The target is a DUF1905 domain-containing protein, with this sequence: MELAFTGQVIEWRGPSPYYFVPVPEEESADIREVASLATYGWGVIPVDARIGAIEFTTSLFPKDGHYLLPLKAAVRKPQGLSAGDEVAIELTVRL

The starting binder is a nanobody: EVQLVESGGGLVQAGGSLRLSCVASGIDISGDELAWYRQPPGNERDWVATIIDEATFYADSVKGRFTVSRDNAKNTLYLQMNSLEPEDTATYYCWDVDHRIWGQGTLVTVSS

Modelled complex:
Amino acid sequence: MELAFTGQVIEWRGPSPYYFVPVPEEESADIREVASLATYGWGVIPVDARIGAIEFTTSLFPKDGHYLLPLKAAVRKPQGLSAGDEVAIELTVRL
Amino acid sequence: EVQLVESGGGLVQAGGSLRLSCVASGIDISGDELAWYRQPPGNERDWVATIIDEATFYADSVKGRFTVSRDNAKNTLYLQMNSLEPEDTATYYCWDVDHRIWGQGTLVTVSS
Repeated sequence: MELAFTGQVIEWRGPSPYYFVPVPEEESADIREVASLATYGWGVIPVDARIGAIEFTTSLFPKDGHYLLPLKAAVRKPQGLSAGDEVAIELTVRL
Repeated sequence: EVQLVESGGGLVQAGGSLRLSCVASGIDISGDELAWYRQPPGNERDWVATIIDEATFYADSVKGRFTVSRDNAKNTLYLQMNSLEPEDTATYYCWDVDHRIWGQGTLVTVSS
């Protein structure tokens, strides 16, 4: 499954503060449909992602009926991404 | 030779503690997203905990009892498991998300 969307970088202050991009409602629904096929019982969804020229592998974390894409420092810092920035994202969910 | 090797599993009574280690060789895990998964007997593999940079994330079933950490100088991922319950019985696997490598697993058995 391949998805493309624009999202806003947030700083989530949960138990472990971190930077995320929330996956929009429509794309989150598509991911939920295949979550049981992707890895049954895993709790998080493995993805390949691309932001600009940077490709990386990470996990989507479920939150309030949506998914959060974490932005590790190696991805976020070279692109100068901060909370509030809009970013175009390409995801591949491996089935 | 690239591999992840878990250790520290064993038999423990409910309420006890264990510390699991996952030693990487042939790759450098610094900067990688690393995770612990577990597979209970007769069940599918479940996510337990993830560490990305300095941030840690946990499945609800283990929050407050388990702590994931890493020592980049030792190329090692850890899982401290406290207040163990019989439902924590599983084979525990470490997973390097960036390199897409699983460890071979270490068995944890929690007796009542």

The site spans several target strands, including aromatic Y18 and F61 and polar T57, T58 and S59, along with loop residues such as Y40 and K72. The nanobody meets it with all three CDR loops and part of its framework. Residues are numbered sequentially along each chain, with no antibody numbering scheme.

Every structure and outcome here is a computed estimate, and nothing has been measured. Each candidate is compared with the parent sequence, meaning the best design up to that point.

The first candidate, G31D in CDR1, leaves predicted affinity about where it was. Glycine hydrogen bonds to target K72 through its backbone, and aspartate does the same. The added negative charge finds no partner, so the parent sequence stays.

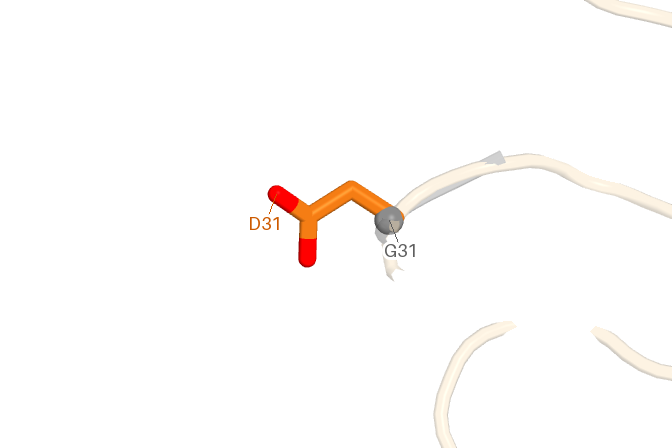
G31D, with no target residue near enough to draw; close-ups show the old side chain in gray, the new one in orange and target residues in blue. These views use one predicted model apiece and draw its polar contacts as dashes; the text follows the consensus of the predictions, so the two can differ.

E33K, also in CDR1, is predicted to destabilize the complex severely. The glutamate rests against target T58 and hydrogen bonds to T58 and S59, including the S59 backbone. With lysine, the model cannot settle on a binding orientation. A positively charged donor is probably a poor substitute where the target offers hydroxyls and backbone to a carboxylate.

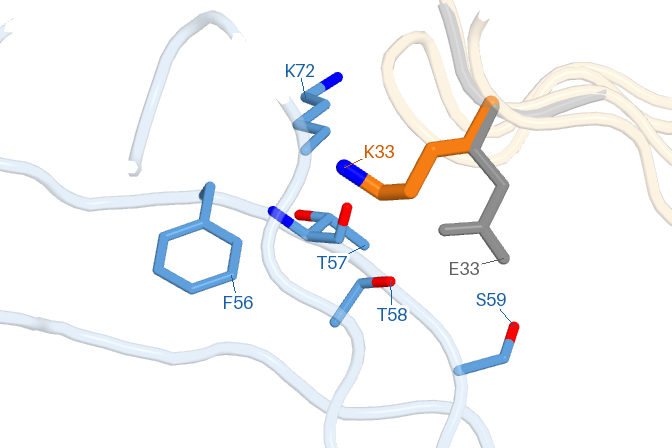
E33K overlaid on the parent pose, with target T57, T58, S59 and K72.

D53S in CDR2 makes a far poorer predicted binder. The aspartate lies against target Y18 and K72, hydrogen bonding to Y18 and the backbone of A73. The serine variant has no reliable placement on the target. Serine can hydrogen bond too, but may lack the reach and charge needed beside that lysine.

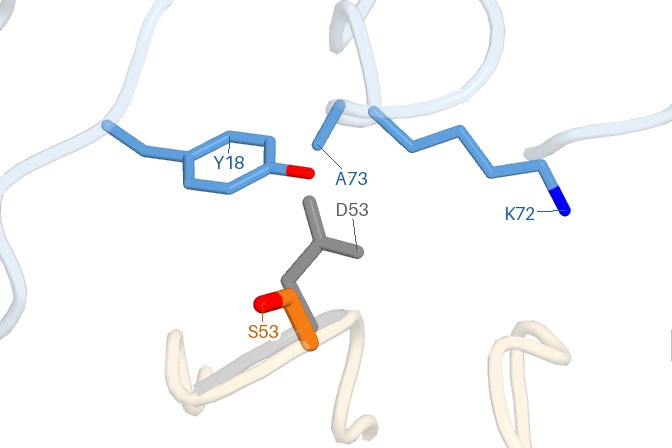
D53S overlaid on the parent pose, with target Y18, K72 and A73.

T50N, another CDR2 mutation, is expected to reduce affinity. Both threonine and asparagine touch target F61, so the contacts alone do not explain the drop. Plausibly, threonine's methyl group suits an aromatic ring better than a polar amide does.

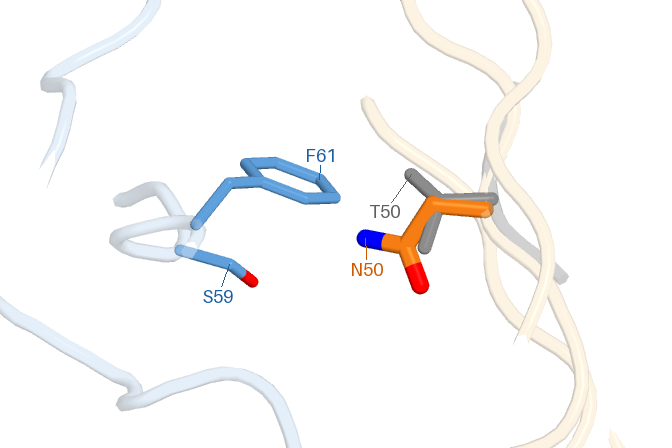
T50N near target S59 and F61.

With E33G, the nanobody is much less likely to bind, by the model. Removing the side chain erases the hydrogen bonds to target T58 and S59, and binder V97 loses touch with target T57. Since glycine brings no positive charge, the loss of glutamate itself appears to be costly.

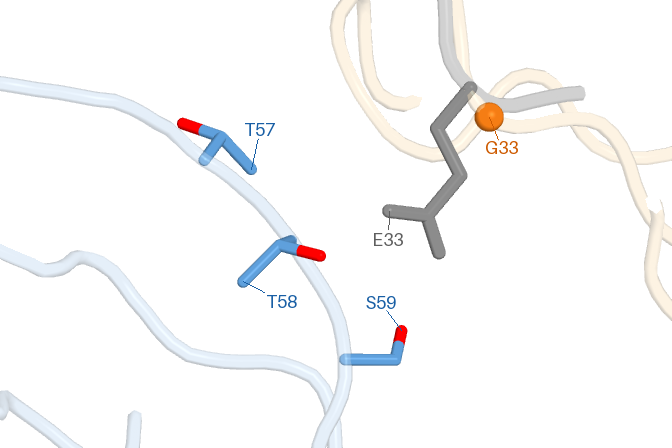
E33G beside target T57, T58 and S59.

G31N performs on a par with the parent sequence in silico. The backbone hydrogen bond to target K72 survives again. A contact made through the main chain can be indifferent to the side chain, as seems true here.

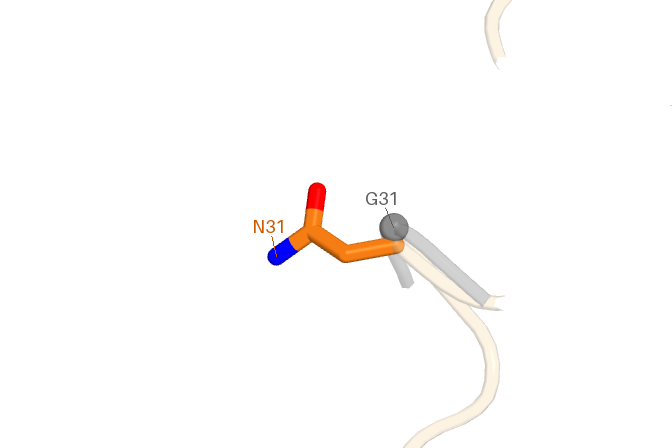
G31N, with no target residue within drawing range.

F57L in CDR2 is expected to enhance affinity. Phenylalanine sits against target Y18, F20 and F61, whereas leucine keeps a steady contact only with F61. Binder I52 also comes away from F61. Lost contacts are no obvious route to a gain, but a smaller, more flexible hydrophobic group may fit more comfortably among these rings. This candidate becomes the parent sequence.

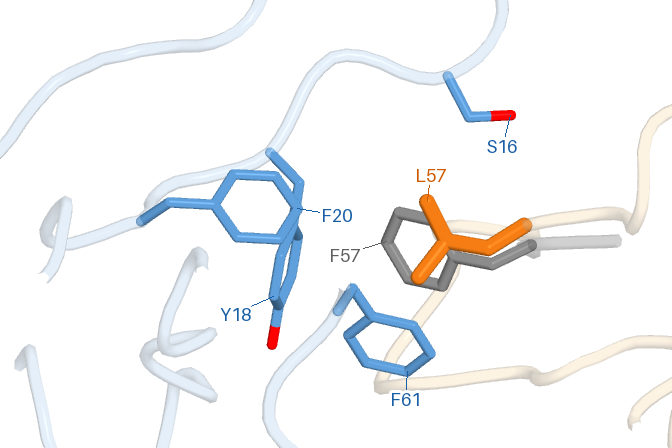
F57L among target S16, Y18, F20 and F61.

D53G underperforms badly in silico. Glycine keeps none of the aspartate's contacts with target Y18, K72 and A73. The damage spreads: binder G31 loses its bond to K72, and framework residues Y37 and W47 part from target Y40 and W42, respectively. That suggests the aspartate helps hold the whole nanobody in position.

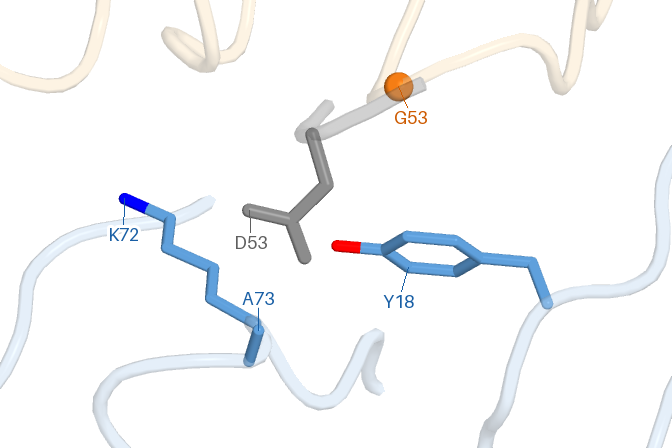
D53G with target Y18, K72 and A73.

The candidate carrying E33Q is a much poorer predicted binder. Glutamine still hydrogen bonds to target T58, but the bonds to S59 disappear. So do the contact from binder W47 to target W42 and the hydrogen bond from binder T56 to target S16. Glutamine has nearly the shape of glutamate, which points to the charged carboxylate, with both oxygens accepting hydrogen bonds, as the feature that matters.

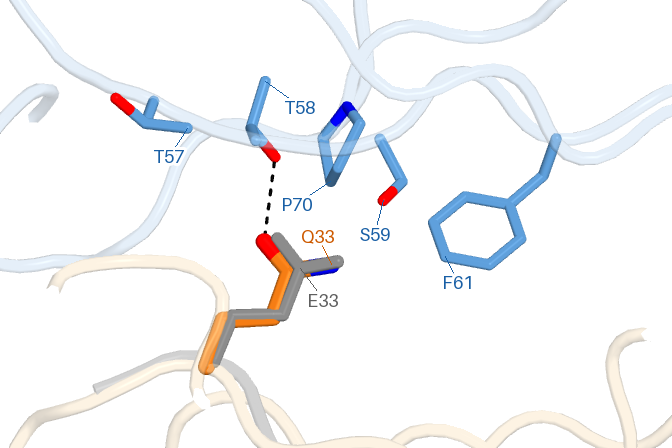
E33Q near target T57, T58, S59 and F61.

W95N, at the base of CDR3, is predicted to stabilize the complex. Tryptophan presses against target Y40, while asparagine only grazes it. Binder R100 gains a contact with target T57, and binder T56 loses its bond to S16. Shedding bulk may let CDR3 settle differently, though the contacts leave the cause uncertain. The mutation joins F57L in the parent sequence.

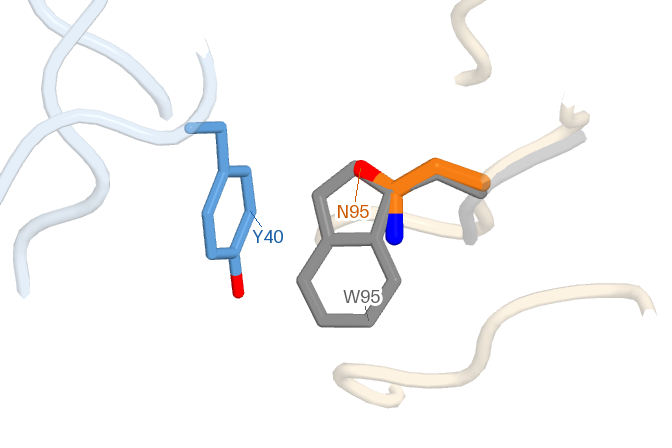
W95N next to target Y40.

V97I in CDR3 has little effect on expected affinity. Valine touches target T57 and T58; the longer isoleucine keeps T58 and trades T57 for Y40 and P46. The bond from binder T56 to target S16 also returns. Either branched hydrophobic residue seems to fit, and the parent sequence keeps valine.

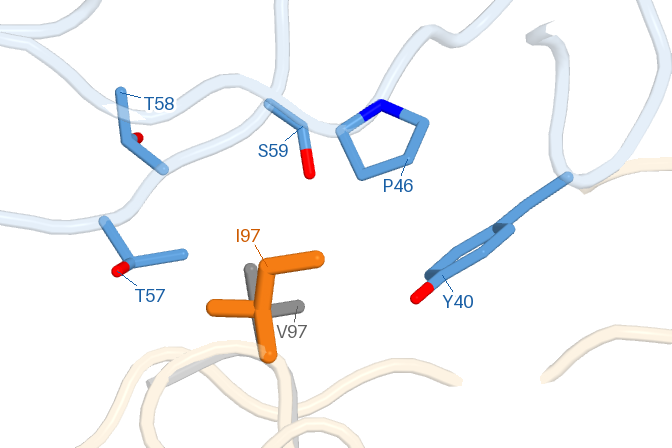
V97I with target Y40, P46, T57 and T58.

R100H, further along CDR3, makes binding less likely, by the model. Histidine preserves the packing against target T57 and R94 but gives up arginine's salt bridge to D48, and binder W47 loses target W42. The salt bridge is apparently worth more than relief from the neighboring positive charge of R94.

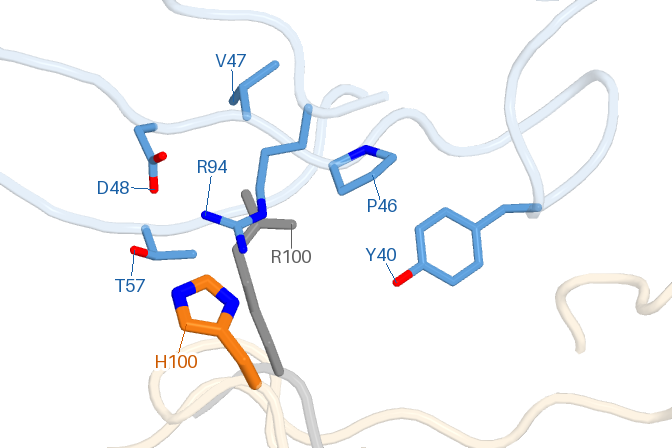
R100H with target D48, T57 and R94.

E54D in CDR2 is predicted to leave the complex about as stable as before. Both acids merely brush target S16, so shortening the side chain probably changes little at this edge of the interface. The parent sequence is retained.

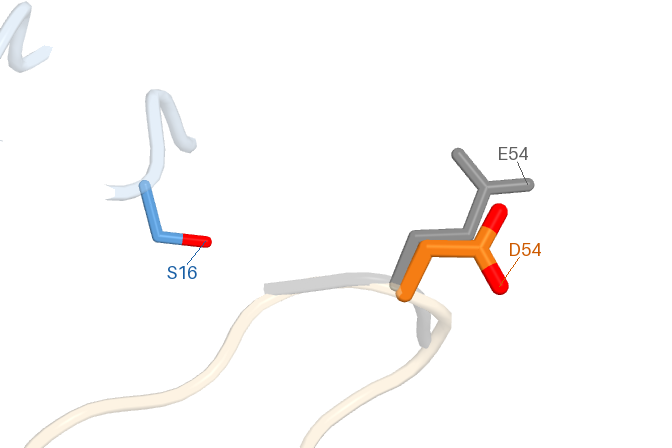
E54D near target S16.

E33P is expected to reduce affinity sharply, and it yields no trustworthy docked structure. Proline cannot supply the glutamate's side-chain hydrogen bonds to target T58 and S59, and its ring may also strain CDR1.

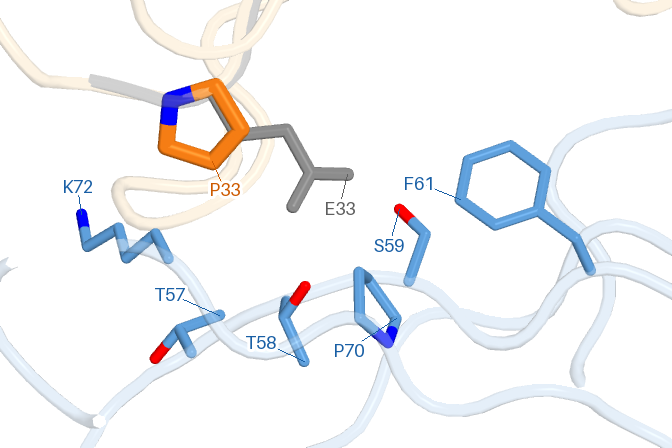
E33P overlaid on the parent pose, with target T57, T58, S59 and K72.

D53F is predicted to destabilize the complex greatly. The model again finds no convincing arrangement of the two proteins. An aromatic ring might look like a good neighbor for target Y18, but it offers neither a hydrogen bond acceptor for A73 nor a charge to complement K72, and it may be too bulky.

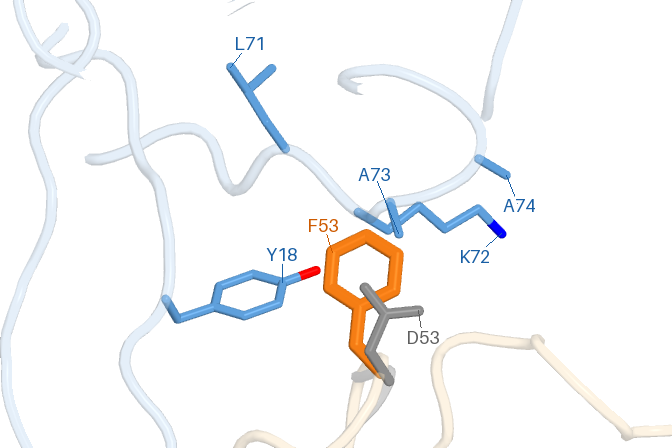
D53F overlaid on the parent pose, with target Y18, K72 and A73.

E54H is about as good a predicted binder as the parent sequence, which stays in place. Histidine skims target P17 as well as S16, without engaging either firmly. Neither charge nor shape seems to matter much at this binder position.

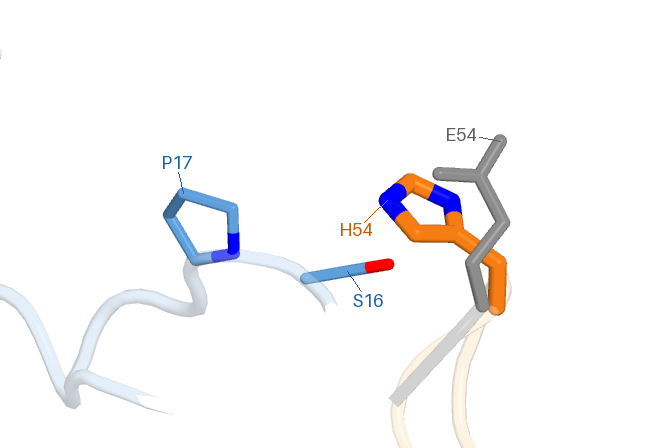
E54H near target S16 and P17.

L57Y underperforms by a wide margin in silico. In this parent, leucine reaches both F20 and F61 on the target, and so does tyrosine. Binder I52 regains target F61, while binder R100 loses target T57. These shifts explain little, but the result fits the earlier preference for leucine over an aromatic ring, and the hydroxyl may be an extra burden in hydrophobic surroundings.

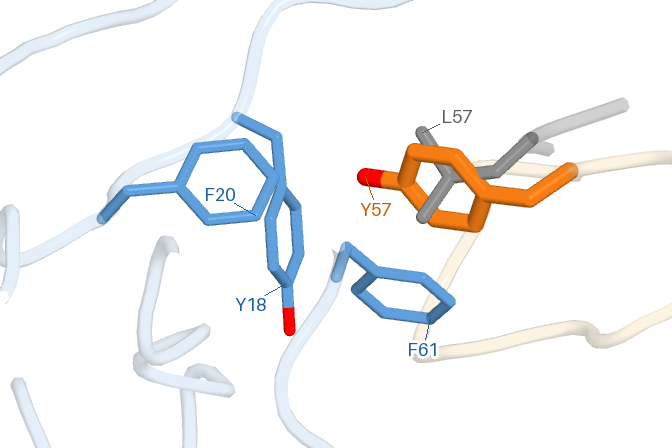
L57Y among target Y18, F20 and F61.

T50G leaves the nanobody far less likely to bind, by the model. The threonine's contact with target F61 vanishes. Binder I52 picks up F61 and binder D53 packs against target A73, but G31, E33 and W47 lose links to target K72, the S59 backbone and W42, respectively. Taken with T50N, this suggests that threonine fills a space that helps seat the surrounding interface.

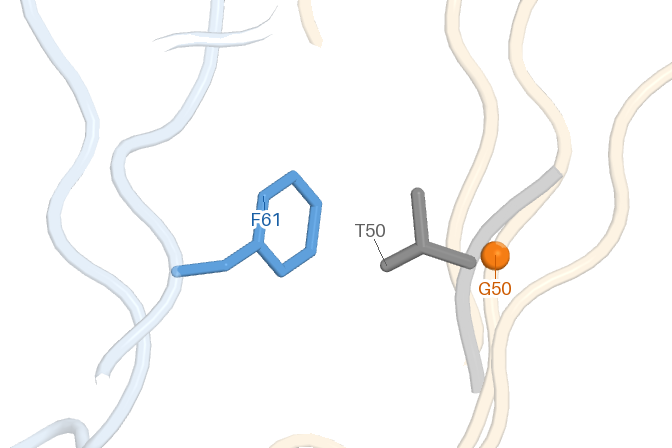
T50G beside target F61.

T56V in CDR2 is expected to enhance affinity. Neither threonine in the current parent nor valine holds a lasting contact with the target, although binder D53 now packs against target A73. Replacing a hydroxyl with a methyl may subtly reshape the loop, so the benefit is probably indirect. The mutation is carried forward.

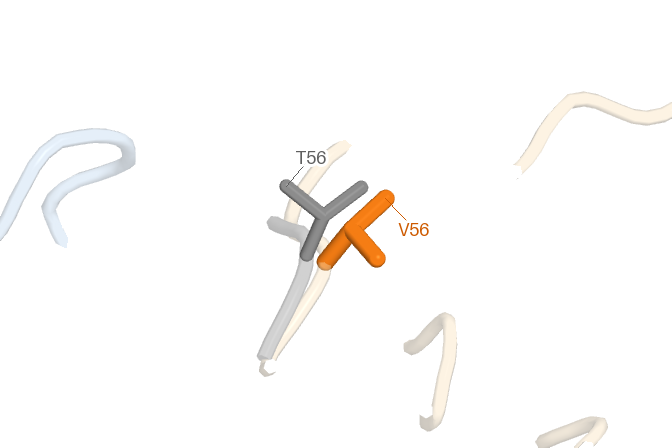
T56V, with no target residue close enough to show.

The best design combines T56V, F57L and W95N. It is a far better predicted binder than the starting nanobody, and the model is confident in its interface.

Its sequence is: EVQLVESGGGLVQAGGSLRLSCVASGIDISGDELAWYRQPPGNERDWVATIIDEAVLYADSVKGRFTVSRDNAKNTLYLQMNSLEPEDTATYYCNDVDHRIWGQGTLVTVSS

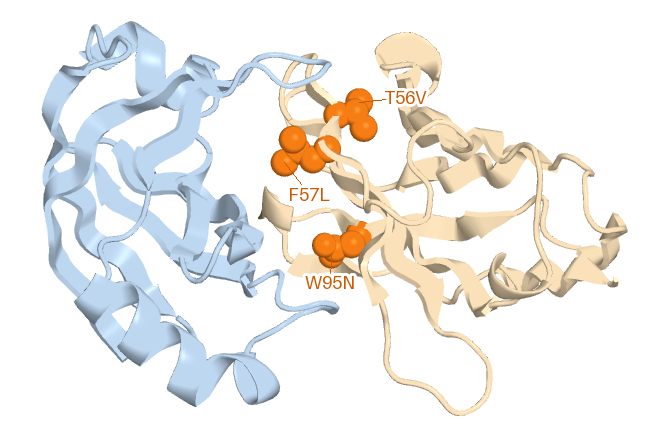
The final complex, with the target in pale blue, the binder in pale orange and the mutated side chains as orange spheres.

For this target, the predictions favor two acidic anchors on the binder: E33, hydrogen bonded to target T58 and S59, and D53, against target K72 and the A73 backbone. Every replacement tried at either position brings a large predicted loss, even the conservative E33Q. Binder R100 is best kept as arginine, paired with target D48. Binder D98 forms another salt bridge, with target K72, though it is never mutated here.

Around target F61, the predictions favor compact side chains with nonpolar surface: threonine at binder position 50 and leucine at 57. Glycine or asparagine at 50 and aromatic rings at 57 are choices to avoid. Binder I52 covers target Y18, P70 and K72, while framework Y37, W47 and W102 meet the target loop from Y40 to V44, all untested by mutation.

Elsewhere, the model prefers asparagine to tryptophan at binder position 95 and valine to threonine at 56, and it tolerates the changes tried at 31, 54 and 97. Overall, it favors preserving the charged anchors and avoiding excess bulk at 57 and 95, even where a larger residue touches more of the target.